# Editing a minibinder against yeast NUP53

The target is the Nup35-type RRM domain of nucleoporin NUP53 from Saccharomyces cerevisiae.

Target sequence: NWDDHAIIIFGYPETIANSIILHFANFGEILEDFRVIKDFKKLNSKNMSKSPSLTAQKYPIYTGDGWVKLTYKSELSKSRALQENGIIMNGTLIGCVSYSPAALKQ

Starting binder: MSEEEELEILRIIEEAEKRLLEKLVKALKKQDTPEAREFLKFFKKEIEDAKNDIREYIRVISRLRREIQRILEKHA

Here is the predicted structure of the unmutated complex.
């Protein structure tokens, strides 16, 4: 996972979680398949993974009240997404930071 | 979902949210309106009540941060 291009998006009210994911999906293909969670089942983006069973095992979904981890296929997509740190969506300042699991740093 | 990885994510969020909150609290103190002063009293209690549960703490910090932003914009 050292090569995973992951970010954490946070600070939003959970009611706009779908809008957050759709917005960030515009920066590139997202490896997690959020369509398997019923709150996101209407999420139709061409940038979502096409292999849900394998994707669920390798890129499990990490999300909670007002935050979500997204993993991009491309470092360029991650870099573009990180520039969104500090944007306002629906009157809310959105935080976006890089994530590299500590277990991969030896 | 790995509990260890989720906790690592939550700690990252907590630190980032605290930094944002500190900046907004400073701005709210400078505004020094009756609404700002009353909110800071409420704010202290909410933070203390949530400090022992990282998930609740993050939810509370995010909510308080959004409320401070509304107060600042109201009096801008």
């Amino acid at each position: 996972n050292w090569d995973d291009h992951a970010i954490i998006i946070f600070g939003y009210p959970e009611t706009i979680a779908n809008s957050i994911i759709l917005h960030f999906a515009n920066f590139g293909e997202i490896l997690e398949d959020f369509r398997v969670i019923k709150d996101f089942k209407k999420l139709n983006s061409k940038n979502m993974s096409k292999s849900p069973s394998l994707t669920a095992q390798k890129y499990p979904i990490y999300t909670g009240d007002g935050w979500v981890k997204l993993t991009y296929k491309s470092e360029l997509s991650k870099s573009r997404a990180l520039q969104e740190n500090g944007i306002i969506m629906n009157g809310t300042l959105i935080g976006c930071v890089s994530y590299s699991p500590a277990a991969l740093k030896q | 979902m790995s509990e260890e990885e989720e906790l690592e994510i939550l700690r990252i969020i907590e630190e980032a949210e605290k930094r944002l909150l500190e900046k907004l609290v400073k701005a709210l103190k400078k505004q020094d309106t009756p609404e700002a002063r009353e909110f800071l009293k409420f704010f202290k209690k909410e933070i203390e009540d949530a400090k022992n549960d990282i998930r609740e703490y993050i939810r509370v910090i995010s909510r308080l941060r959004r409320e401070i932003q509304r107060i600042l914009e109201k009096h801008a």

All structures here, and every gain, loss or tie, are computed rather than measured.

## Around target L93 and F10

The first mutant carries R65H in the binder's third helix, where arginine hydrogen-bonds to the backbone of target L93. By the model, it is less likely to bind, so the starting design remains the current lead. Histidine only grazes target G11 and L93, probably because it is too short to make the same bond.

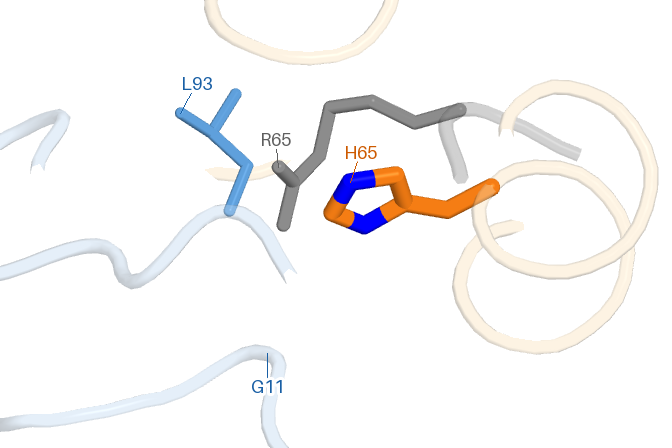
R65H beside target G11 and L93, with the old side chain gray, the new one orange and target residues blue. Each close-up shows one of several predicted models, with close polar atoms joined by dashes; a bond that most other predictions lack is treated as absent in the text.

In the first helix, A16G removes a methyl group that rests on target F10. The model rates this mutant more likely to bind, and it becomes the current lead. Glycine hardly meets the ring, while binder M1 gains contact with target W67. Glycine usually destabilizes a helix, so any benefit may come from letting this one settle differently, though the contacts do not establish that.

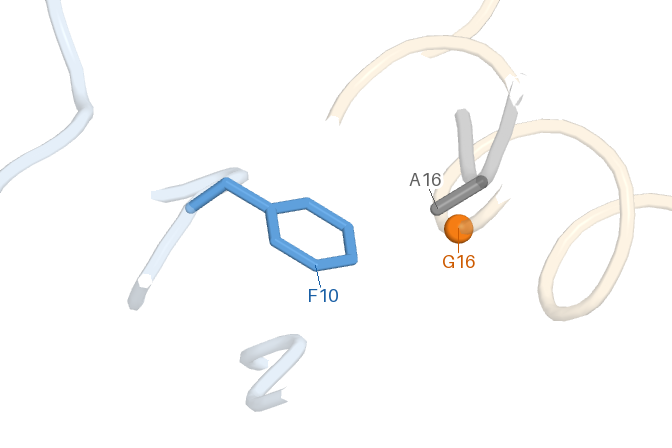
A16G next to target F10.

Q69L replaces a third-helix glutamine that lies against target L93. Binding becomes more likely in the model, and the edit joins A16G in the current lead. The leucine contacts target I88 instead, suggesting that a fully nonpolar side chain better suits this hydrophobic patch.

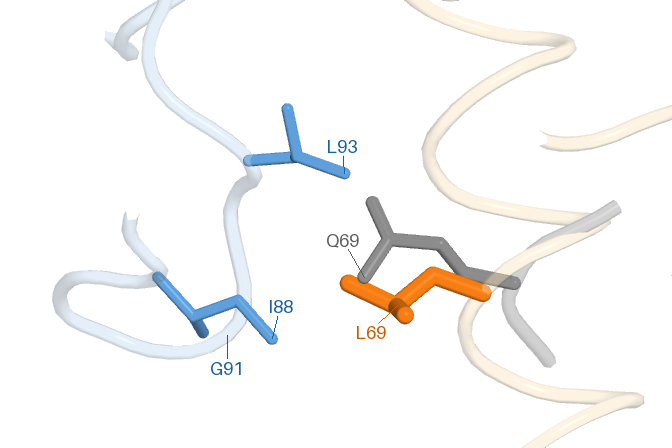
Q69L with target I88, G91 and L93.

## The first helix and the target's sheet

The next mutant pairs I13V with E17T. Binder I13 sits against target I8, F10 and W67, and binder E17 also touches that F10. The pair is far less likely to bind, by the model, and is dropped. Valine no longer reaches target I8, threonine only brushes target F10, and binder L69 leaves target I88. Shorter side chains may loosen the packing, but this mutant alone cannot assign blame to either edit.

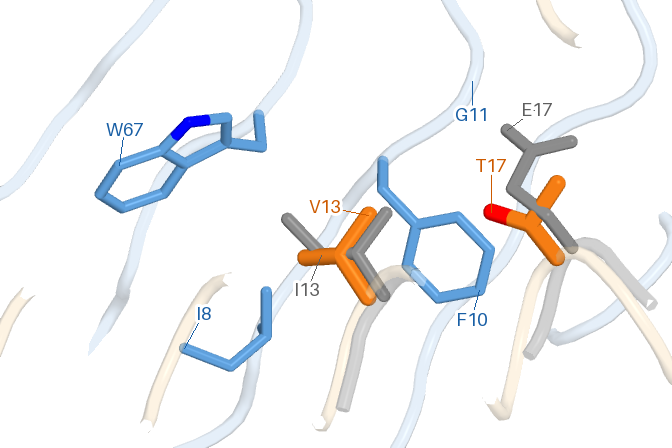
I13V and E17T with target I8, F10, G11 and W67.

R11Y changes a first-helix arginine with no lasting target contact. The modelled chance of binding is about the same, so the current lead keeps arginine. Tyrosine finds no steady partner either, which probably explains the tie, although binder I12 now touches target L104.

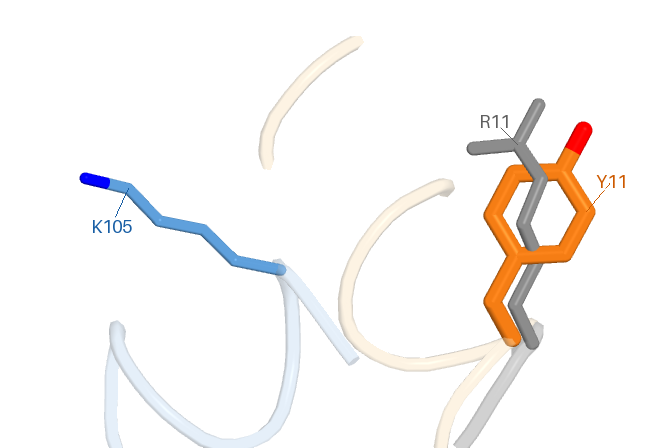
R11Y with target K105.

Binder I9 nestles among target I8, Y62, W67 and Y99, and I9V trims it by one carbon. The model finds the mutant less likely to bind, and it is set aside. Valine touches the same residues but plausibly fills the space between them less well. Having the same neighbors does not guarantee the same fit.

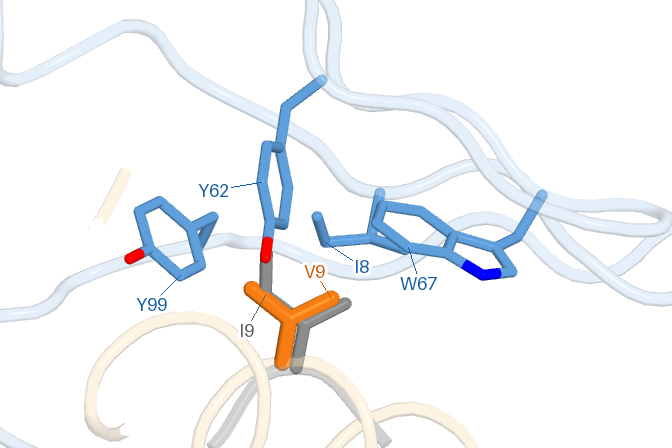
I9V among target I8, Y62, W67 and Y99.

I9R puts a long, charged side chain into that same largely aromatic cluster. Predicted binding is less likely than for the current lead, which retains isoleucine. Arginine keeps only the contact with target W67. Together, the edits at this position suggest a need for both nonpolar character and enough bulk.

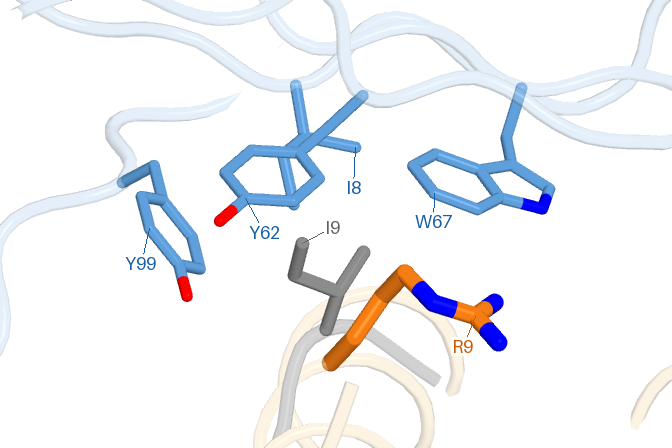
I9R among target I8, Y62, W67 and Y99.

A turn earlier in the helix, E6V replaces a glutamate that just skims target W67. The model sees little difference, and the edit is not kept. Valine leans on target Y62, and binder E5 gains a salt bridge to target K69, but binder M1 loses target W67. These changes may offset one another.

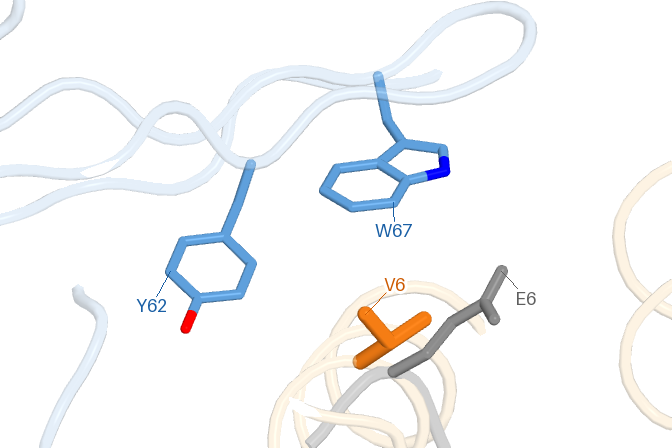
E6V near target Y62 and W67.

Farther along, L20S swaps a leucine spanning target F10 and L93 for a small polar residue. This mutant comes out slightly less likely to bind in the model, so leucine stays. Serine loses the ring and scarcely reaches target L93, presumably leaving some hydrophobic surface uncovered.

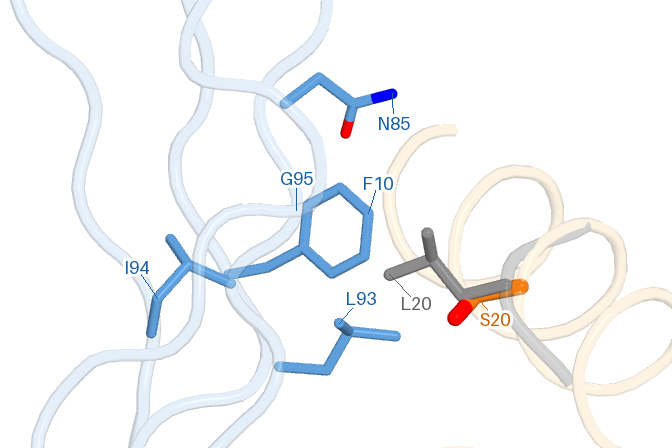
L20S with target F10, N85, L93, I94 and G95.

## The second helix and the binder's C-terminal end

D49N removes a charge in the second helix, at a position without steady target contact. The predicted likelihood of binding is essentially unchanged, and the current lead stands. Asparagine also stays clear of the target, the likely reason it matters so little.

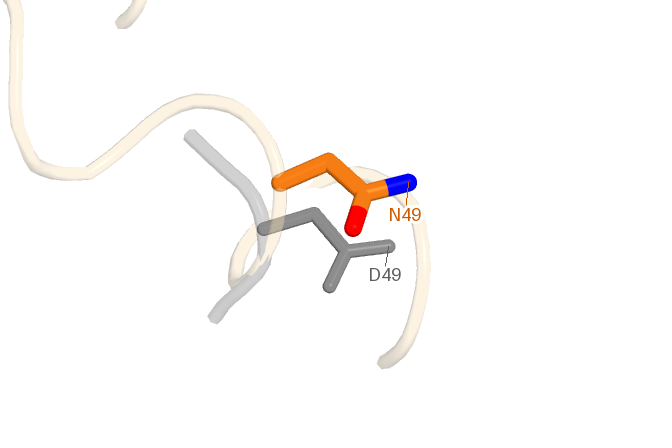
D49N, with no target residue close enough to draw.

Near the end of the third helix, H75N replaces a histidine that has no regular partner on the target. By the model, this mutant is about as likely to bind as the current lead, and it is not carried forward. The asparagine appears too distant to contribute.

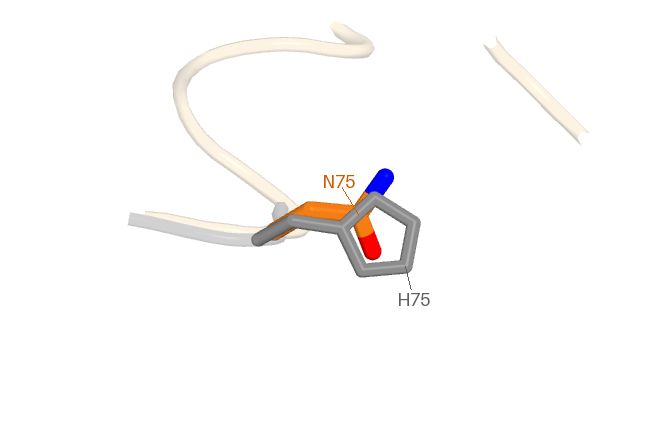
H75N, with no target residue within drawing range.

## The target's aromatic residues and nearby backbone

E5M and E17M together replace first-helix glutamates that touch target Y62 and F10, respectively. The model makes binding far less likely, and neither edit is kept. Binder M5 contacts target Y62, K69 and Y99, and binder M17 still meets target F10. Meanwhile, binder M1 loses target Y62 and W67, and binder L24 loses target L93. Those losses may contribute, but the effects of the two edits cannot be separated here.

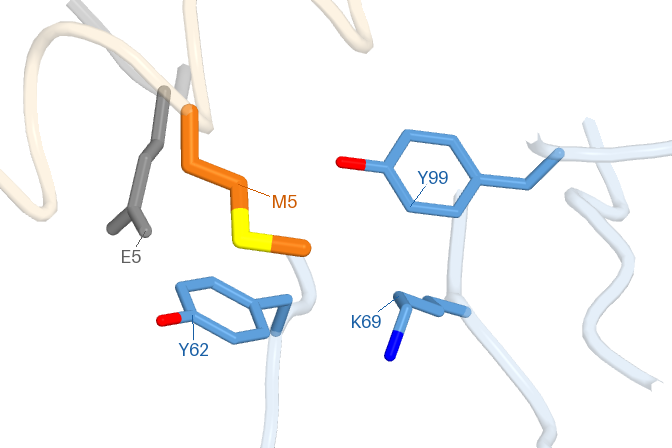
E5M with target Y62, K69 and Y99.

I13D introduces a carboxylate where isoleucine lies against target I8, F10 and W67. The result is a mutant far less likely to bind, by the model, and the current lead is unchanged. The binder cannot be placed with confidence, so no new contacts can be trusted. The likely cause is the cost of stripping water from a charge to bury it against nonpolar side chains.

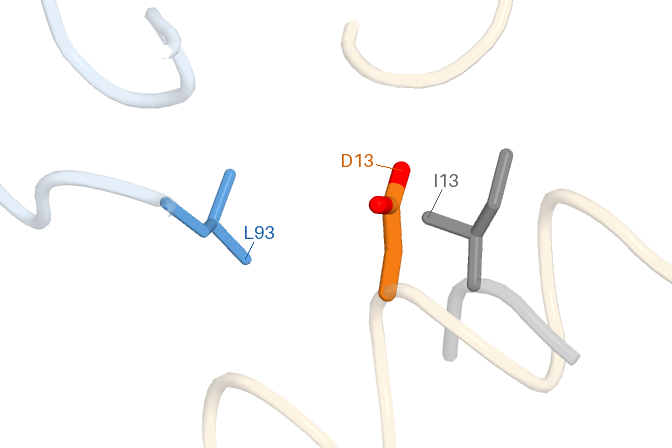
I13D with target L93, the old binder laid onto the new pose.

E17H changes only the binder glutamate that rests on target F10. The computed chance of binding falls sharply, so glutamate stays. Histidine still touches the ring, and although binder L69 loses target I88, the contacts do not explain so large a drop. Every mutant replacing binder E17 fares badly, hinting that its charge or shape matters, but only this one isolates the position.

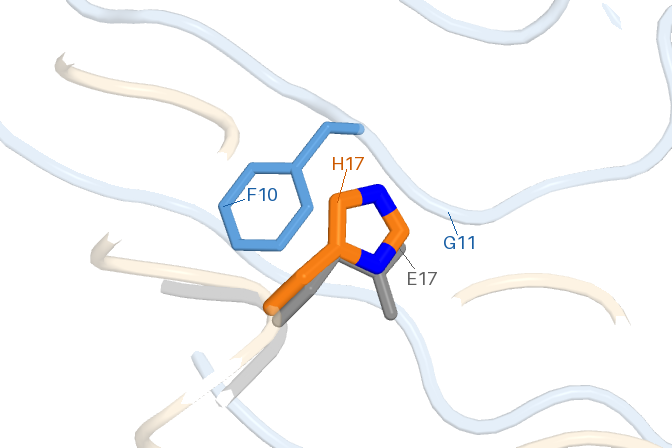
E17H beside target F10 and G11.

I13V now comes paired with R65K. In the current lead, I13 contacts target I8, F10 and W67, while R65 hydrogen-bonds to the backbone of target L93. The model judges the mutant slightly more likely to bind, making it the current lead. Valine keeps target F10 and W67 but loses target I8, and lysine bonds to the backbones of both target G11 and L93. Neither edit can take sole credit. Since valine is tolerated here, E17T becomes the likelier source of trouble in the earlier pairing.

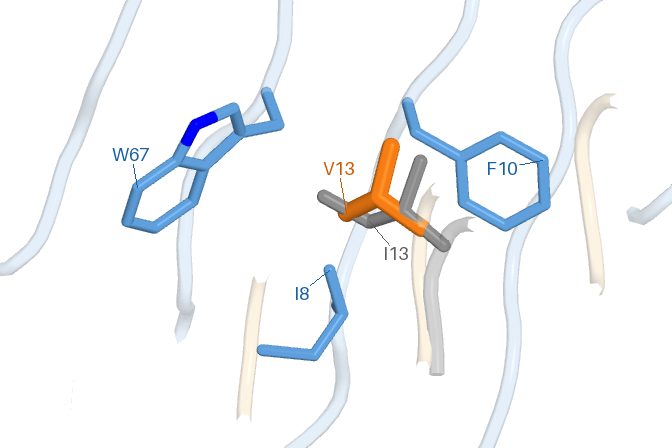
I13V with target I8, F10 and W67.

## The whole interface

The best design overall carries I13V, A16G, R65K and Q69L. By the model, it is far more likely to bind than the start, and its interface is predicted with confidence.

Final binder: MSEEEELEILRIVEEGEKRLLEKLVKALKKQDTPEAREFLKFFKKEIEDAKNDIREYIRVISRLKREILRILEKHA

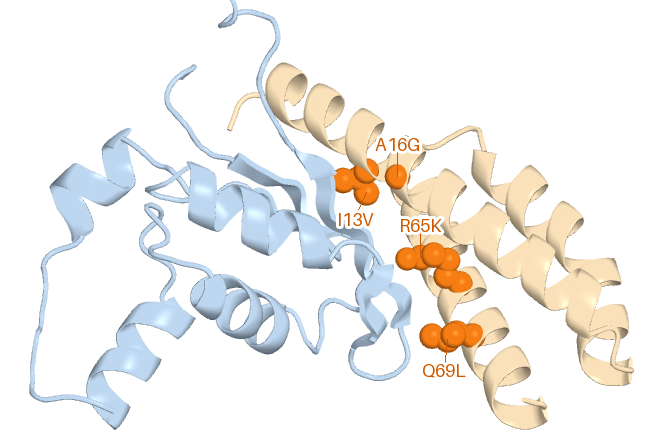
The final complex, with the target pale blue, the binder pale orange and side chains that differ from the start as orange spheres.

The predictions favor a nonpolar helix face over target F10, Y62, W67 and Y99. On the binder, that means isoleucine at 9, valine or isoleucine at 13 and leucine at 20, alongside glycine rather than alanine at 16 and glutamate at 17. In the third helix, they favor leucine at 69 against target I88, and a long hydrogen-bond donor, lysine or arginine, at 65 to reach the target backbone.

They disfavor charge at binder positions 9 and 13, smaller side chains at 9 and, mildly, 20, histidine at 65, and the tested replacements of E17. The edits tried at binder positions 6, 11, 49 and 75 make little predicted difference.